The starting design was a helical minibinder of 90 residues, set against a nucleotidyltransferase domain-containing protein from unclassified Deltaproteobacteria.

The target sequence was: MLMTAPDAKDDSSSACRPPAHGKDSMAALIKELEPVLAKYPEIIYGYLFGSKAQGTDGAMSDVDLAIHVQEPRTFSFAKKLMLHGDCCRALQRNNVDLVVLNQTRNLLLLEQIMRHGVLIVDHDPGQRLDFETKILHQALDFRQQRQREMGA

The binder started as: MSREEKIIKKLRKAFINNMSEEELGRLGEEYARRGLRLAEEEGDEEEAEELKEFGEVVVKNPDPYFFHPLRRFFKENADDEIIKELLGLN

The predicted pose of the binder on its target:
Amino acid sequence: MLMTAPDAKDDSSSACRPPAHGKDSMAALIKELEPVLAKYPEIIYGYLFGSKAQGTDGAMSDVDLAIHVQEPRTFSFAKKLMLHGDCCRALQRNNVDLVVLNQTRNLLLLEQIMRHGVLIVDHDPGQRLDFETKILHQALDFRQQRQREMGA
Amino acid sequence: MSREEKIIKKLRKAFINNMSEEELGRLGEEYARRGLRLAEEEGDEEEAEELKEFGEVVVKNPDPYFFHPLRRFFKENADDEIIKELLGLN
């Protein structure tokens, strides 16, 4: 029951769904969120991900956010809570999820974010690319190890 | 986790999901207070500081947009021993 919680990977609606008009568009969400994330100097970069980033969203879809923080051991529950609340307030909605990339061990989720996320802010492209490369390599190794254990 | 433990965890999450904002605020304050006491008794200075900060954030942010993240925090940590004790759902 650990980290295999379902990540909805079904993108079947991407070709047929027109972009949301107005405030729910990806561009509008990024515009509203950019200044919120900018208030936190701990944040190195951040993504919009999930259905809003892929254009597969419905009216009830969550707004999925991911951030990479400079020092994860000092990014407290309290700061995470405050940031999460600030994002909800800025968007005037409660259906916001926040992931801290360097505080989670859900490798498959991290891979999905690195592959499909859309940047909101990026203060250090070099560090971002390094982390992305690490995660993608680890995800490949994990799948190969599982195949050997199941096949062997 | 046993089938019984999974059922009780779902019940705790449902209970948290139905708590009012006032109840959630009180839960947050109690969690911070009891957690701080335990961290101090164990000499865990880092955890004690984190719980002090958490309690301050809960007290200072009494608006509707804060209670959604707070509710999610408690649901994600429904197995925490302090939270289980405070809810009384064991």

The structures and binding effects that follow, however plausible, were computed and not measured.

The binder presented its third and fourth helices to a largely helical patch of the target. From helix 3, Glu50 and Glu53 met the target's Ser76, Phe77 and Ala78. The binder's Phe54 and Phe66 rested on target Leu81, and its Phe73 on target Phe77. Along helix 4, Tyr65 lay across the target's Cys88, Arg89, Gln92 and Arg93, His68 hydrogen-bonded to the backbone of target Asn94, and Pro69 sat against target His84 and Cys88. Salt bridges joined binder Asp63 to target Arg89, and binder Arg72 to target Asp97.

A script chose the swaps, all in the binder, and each trial was compared with the best design so far, which I'll call the reference.

In the first trial, the sequence containing K6Q was predicted to bind about as tightly as the start. Neither lysine nor glutamine at this helix 1 position kept in contact with the target, so the charge apparently mattered little. The reference stayed as it was.

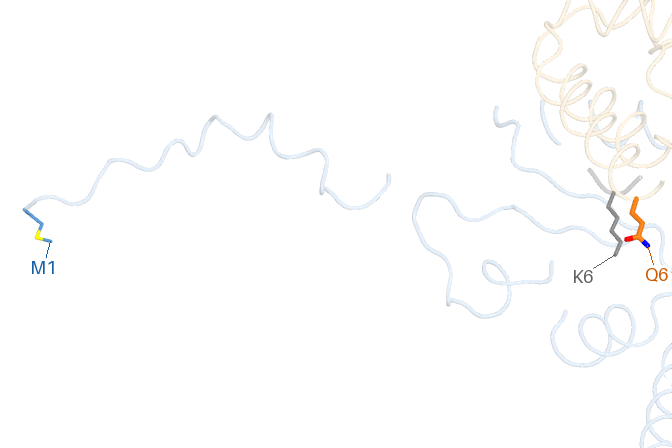
K6Q with target Met1, showing the old side chain in gray, the new one in orange and the target in blue. Only one of the repeated predictions is pictured each time, with dashes for its possible hydrogen bonds; the description keeps to bonds found in a majority of the models.

Next came P69A, and predicted affinity improved. The proline had touched target His84 and Cys88, whereas alanine kept only His84. Elsewhere, though, binder Phe54 gained target Ala78, and binder Arg72 found a hydrogen bond to the backbone of target Val96. Proline lacks the amide hydrogen that a helix uses, so a small, helix-friendly alanine may have let helix 4 settle better. This became the reference.

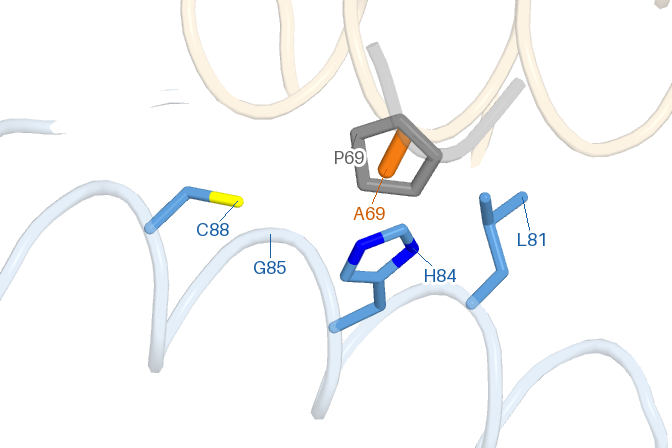
P69A with target Leu81, His84, Gly85 and Cys88.

Against that reference, the binder carrying L51I and E53D showed a large loss of predicted affinity. In helix 3, Leu51 had touched target Phe77, while Glu53 had hydrogen-bonded to target Ser76 and leaned on Ala78. Neither replacement held a contact, and binder Glu50 also let go of Phe77. Aspartate is shorter and isoleucine branches closer to the backbone, so either may have lacked reach. Both were dropped.

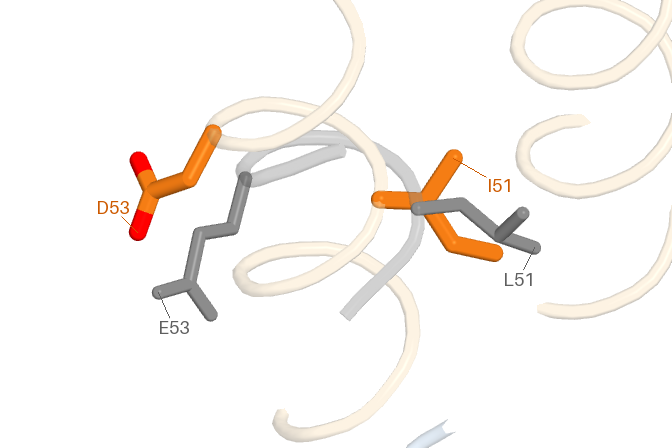
L51I and E53D, with the old binder laid onto the new pose and no target residue near enough to draw.

The sequence containing Y31M and L51Y was predicted to bind more tightly. Position 31, in helix 2, had no lasting contact before or after. Tyr51 met target Phe77 as leucine had, now offering one aromatic ring to another. Binder Glu53 gained a salt bridge to target Lys79, although Phe54 lost target Ala78. The ring pairing is an attractive explanation, but the swaps arrived together, and both went into the new reference.

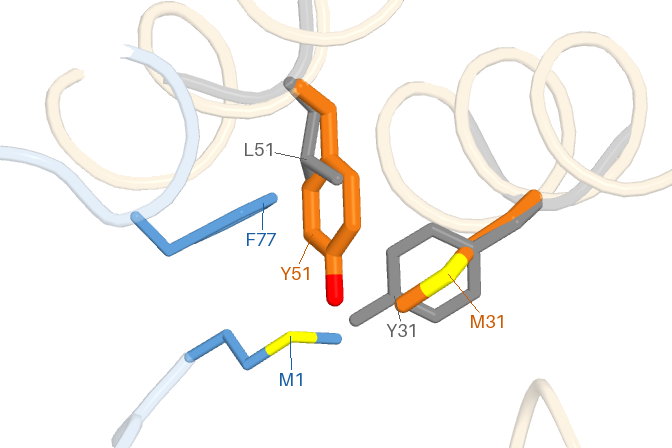
Y31M and L51Y with target Met1 and Phe77, the old binder laid onto the new pose.

With E53Y and E76V, predicted affinity was badly compromised. Tyr53 traded the glutamate's contacts with target Ser76, Ala78 and Lys79 for one with Met82. In helix 4, Val76 lost the glutamate's contact with target Pro6, and the whole binder shifted. Removing a charged anchor could explain this, though either swap might have contributed. Neither was kept.

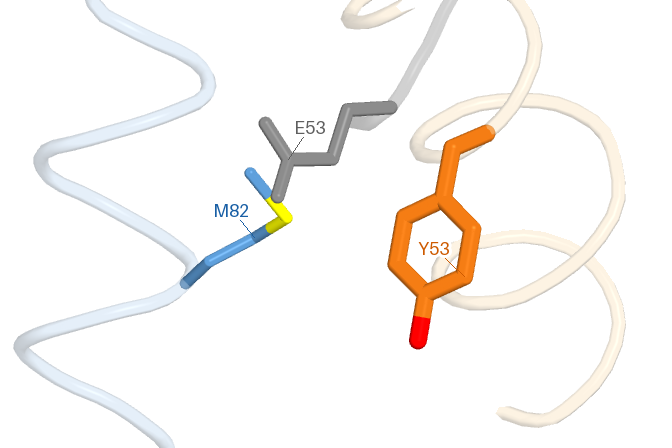
E53Y with target Met82, the old binder laid onto the new pose.

The binder carrying V57L showed a loss of predicted affinity. Valine, in helix 3, had touched target Met82, and leucine reached Ala78 as well, but the bridge from binder Glu53 to target Lys79 disappeared. The extra bulk may have nudged the helix out of position. Valine stayed.

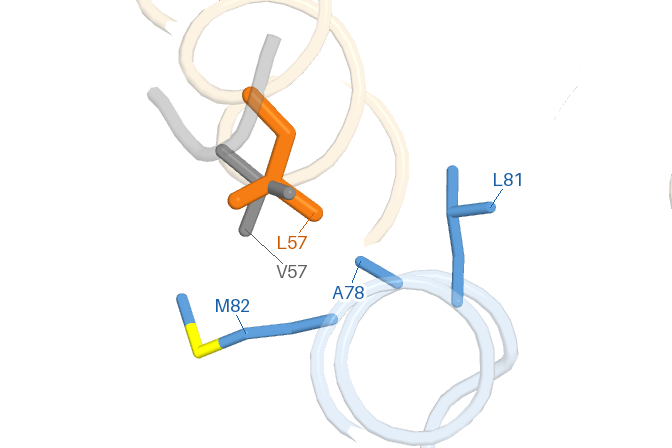
V57L with target Ala78, Leu81 and Met82.

The sequence containing E53S and R72Y was predicted to bind more loosely. Ser53 only grazed target Ala78, leaving Ser76 and Lys79 behind. Arg72 had bridged to target Asp97, rested on His84 and hydrogen-bonded to the backbones of Asp7 and Val96. Tyrosine kept His84 and hydrogen-bonded to Asp97, but had no charge to offer it. New contacts elsewhere, including with target Leu81, apparently could not make up for the lost charge pairs, and the reference stood.

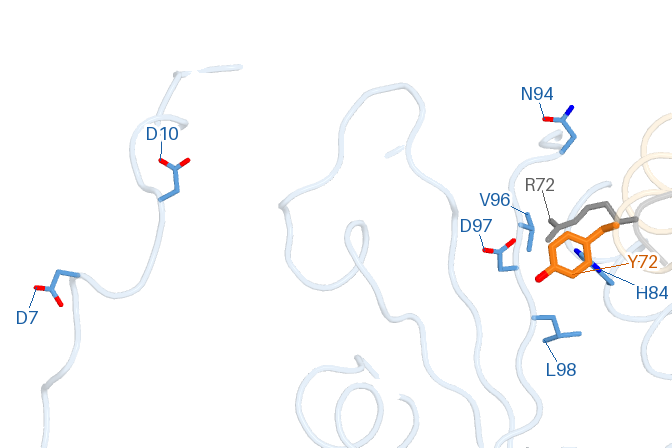
R72Y with target Asp7, Asp10, His84, Asn94, Val96, Asp97 and Leu98.

For R72K, predicted affinity was essentially unaltered. Lysine gave up the backbone hydrogen bonds but preserved the contact with target His84 and the bridge to Asp97, while binder Leu70 settled against target Leu81. That suggested a long, positive side chain mattered more here than arginine's extra hydrogen bonds. With nothing gained, arginine remained.

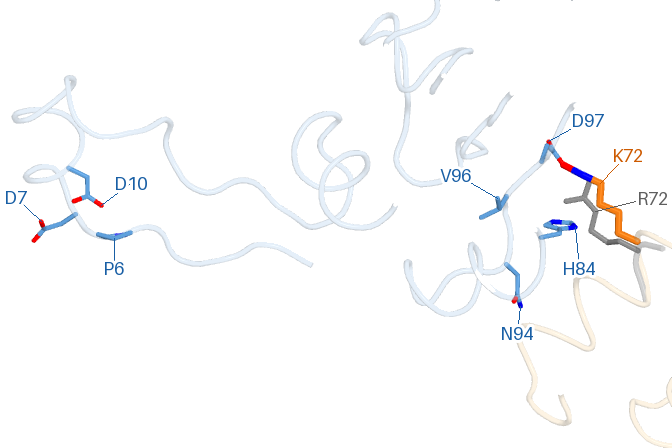
R72K with target Pro6, Asp7, Asp10, His84, Asn94, Val96 and Asp97.

The binder carrying Y65K and L70F showed a steep loss of predicted affinity. It could not be placed reliably, so its contacts were unknown. Lysine would replace a broad ring with a positive charge beside target Arg89 and Arg93, and phenylalanine might crowd helix 4 where leucine had only brushed target Leu81. Those were only possibilities, and both swaps were discarded.

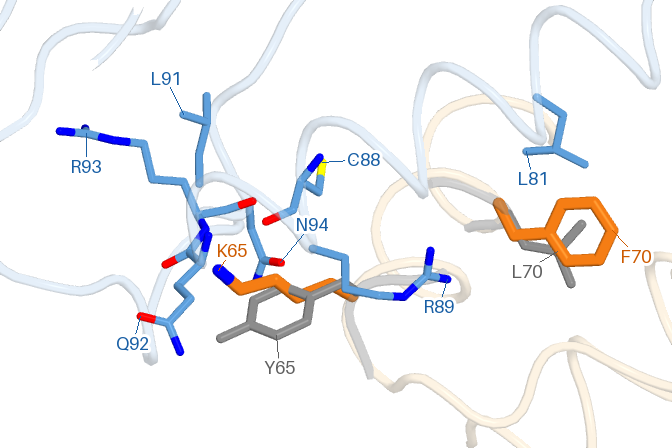
Y65K and L70F laid onto the earlier pose, with target Leu81, Cys88, Arg89, Leu91, Gln92, Arg93 and Asn94.

The sequence containing H68N was predicted to bind with much the same tightness. Asparagine, like histidine, lay against target Asn94 and hydrogen-bonded to its backbone. A compact polar side chain seemed sufficient, with or without a ring. The reference kept histidine.

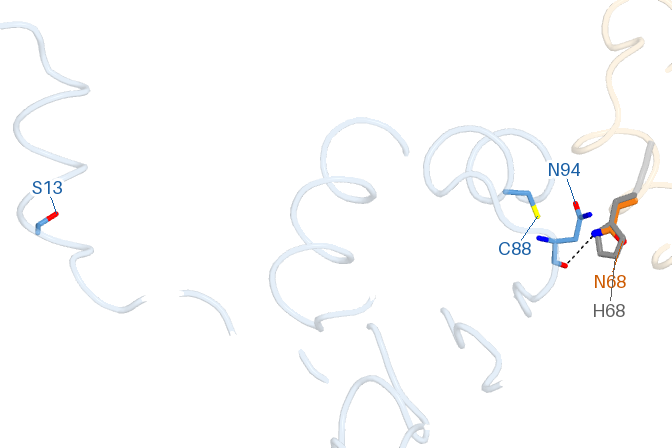
H68N with target Ser13, Cys88 and Asn94.

With F73D, predicted affinity was compromised. The helix 4 phenylalanine had rested on target Met3 and Phe77, whereas aspartate lay against Phe77 and Leu81. Binder Tyr51 also lost Phe77, and Glu53 lost its salt bridge. Putting a charge among greasy side chains, with no partner to replace water, was probably costly. Phenylalanine stayed.

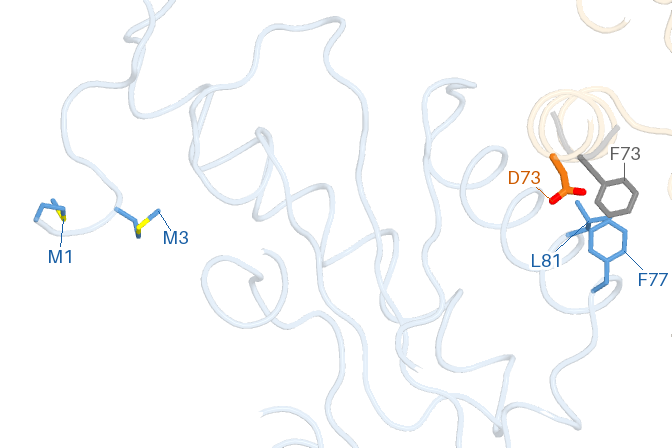
F73D with target Met1, Met3, Phe77 and Leu81.

The binder carrying N17D showed no real change in predicted affinity. This helix 1 position made no sustained contact in either form, which presumably explained why the added charge was tolerated. The swap was not adopted.

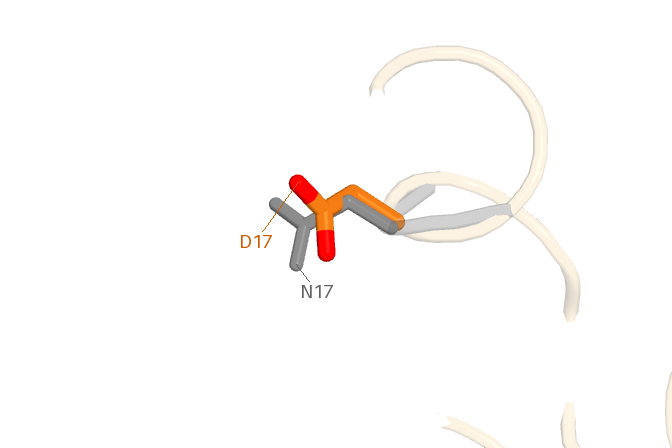
N17D, with no target residue close enough to draw.

The sequence containing E76L and D80E was predicted to bind far more loosely. Leu76 lost target Pro6, and Glu80, in the following loop, lost the aspartate's faint contact with target Met1. The bridge from binder Glu53 to target Lys79 also went, as did the bond from binder Arg72 to target Val96. Such modest local changes did not readily explain so large an effect. Both swaps were dropped.

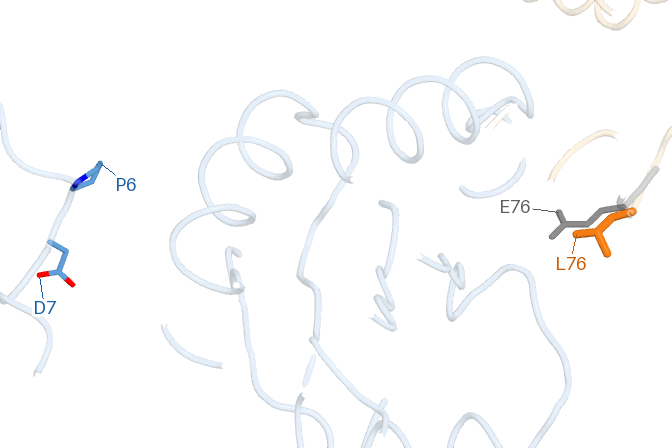
E76L with target Pro6 and Asp7.

For E23Q with A69P, predicted affinity was severely compromised. Position 23, in helix 2, stayed clear of the target. The restored proline still touched target His84, but the binder shifted, with Glu50 and Glu53 leaving target Ser76 and Tyr51 leaving Phe77, while other contacts formed nearby. This agreed with the earlier preference for alanine, although E23Q could not be excluded as a cause. The reference held.

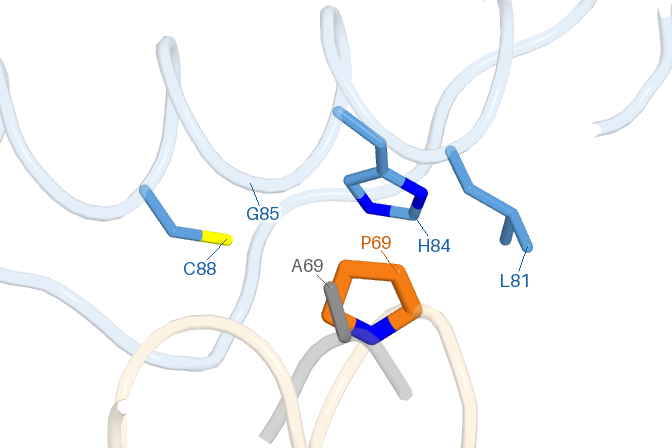
A69P with target Leu81, His84, Gly85 and Cys88.

The binder carrying H68R showed a drop in predicted affinity. Arginine preserved histidine's contacts with target Asn94. Farther away, however, binder Glu76 came close to the like-charged target Asp97, and Glu53 touched target Lys79 without bridging to it. Unlike compact asparagine, this long, charged residue may have disturbed the wider fit. It was not kept.

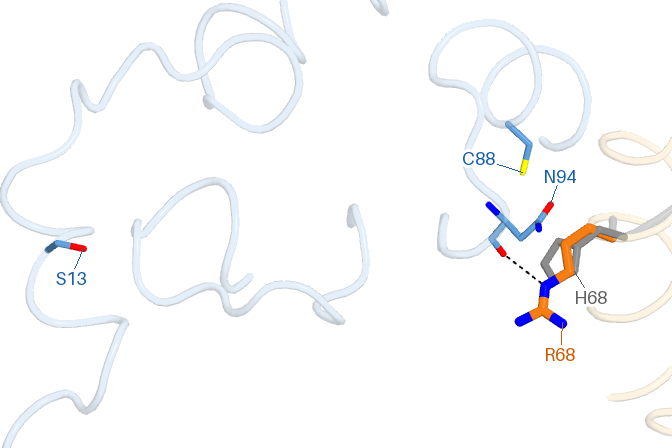
H68R with target Ser13, Cys88 and Asn94.

The sequence containing A69Y and E76I was predicted to bind much more loosely, and no trustworthy pose emerged. Alanine had fitted against target His84, where tyrosine might simply have been too big. Isoleucine also removed the glutamate that had met target Pro6. The two effects could not be separated, and neither swap was retained.

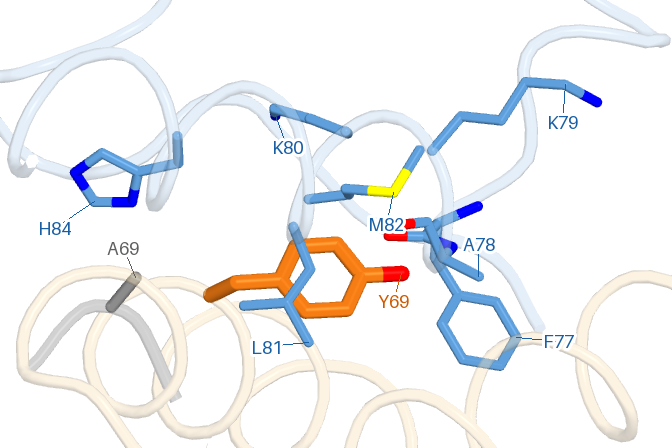
A69Y laid onto the earlier pose, with target Phe77, Ala78, Lys79, Lys80, Leu81, Met82 and His84.

With M31Y and F66V, predicted affinity was compromised. The restored Tyr31 just brushed target Phe77, where methionine had made no lasting contact. Phe66 had rested on target Leu81, but valine only skimmed Leu81, Gly85 and Arg89. Amid other rearrangements, binder Glu53 again lost its bridge. Valine may have left the hydrophobic contact underfilled, though it was not tested alone. The reference was unchanged.

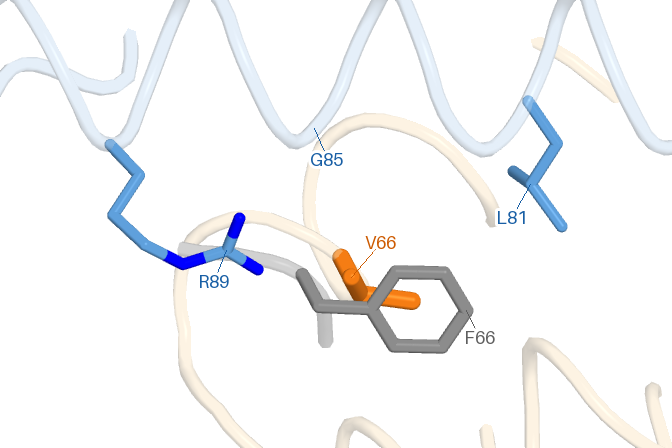
F66V with target Leu81, Gly85 and Arg89.

The binder carrying E53D and F54K showed a large loss of predicted affinity, and its placement was too uncertain to read contacts from. Aspartate shortened the side chain that had reached target Ser76 and Lys79, and lysine put a charge where a ring had covered target Phe77 and Leu81. Either could have undermined helix 3's grip, and both were set aside.

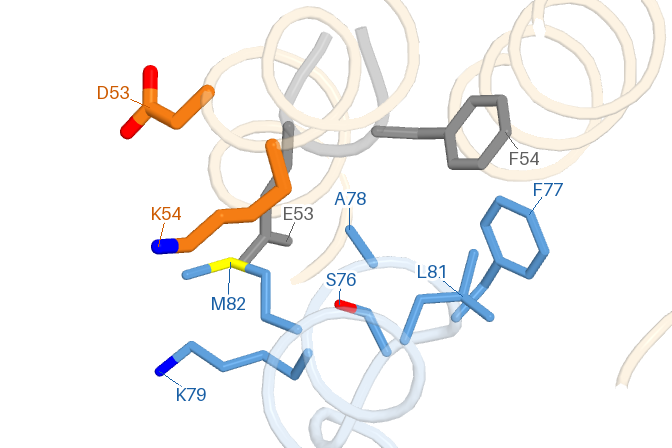
E53D and F54K with target Ser76, Phe77, Ala78, Lys79, Leu81 and Met82.

The best design overall therefore carried Y31M, L51Y and P69A. It was predicted to bind far better than the start, with a confidently modelled interface.

Its sequence was: MSREEKIIKKLRKAFINNMSEEELGRLGEEMARRGLRLAEEEGDEEEAEEYKEFGEVVVKNPDPYFFHALRRFFKENADDEIIKELLGLN

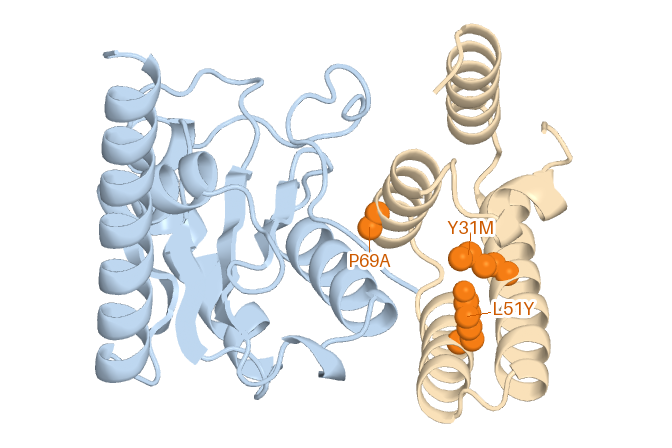
The final complex, with the target pale blue, the binder pale orange and the side chains changed from the start as orange spheres.

So what did this target want? The predictions favored aromatic cover for its Phe77 and Leu81, supplied by the binder's Tyr51, Phe54, Phe66 and Phe73, with Tyr65 spanning the target's Cys88 to Arg93 stretch. Of those, only Phe73 was tested alone. They favored small residues where space seemed tight, alanine at binder position 69 and valine at 57, and a compact hydrogen-bonding residue at 68 facing target Asn94.

Around that core, they favored a long positive side chain at binder position 72 for target Asp97, and glutamate at 53 for target Ser76 and Lys79. Glutamate at 76 also looked worth keeping, though the evidence at both 53 and 76 came only from paired swaps. The things to avoid, by these predictions, were charges on the hydrophobic patch, proline or a large ring at 69, and extra bulk at 57 or 68, where keeping or even adding local contacts came at the expense of the wider fit.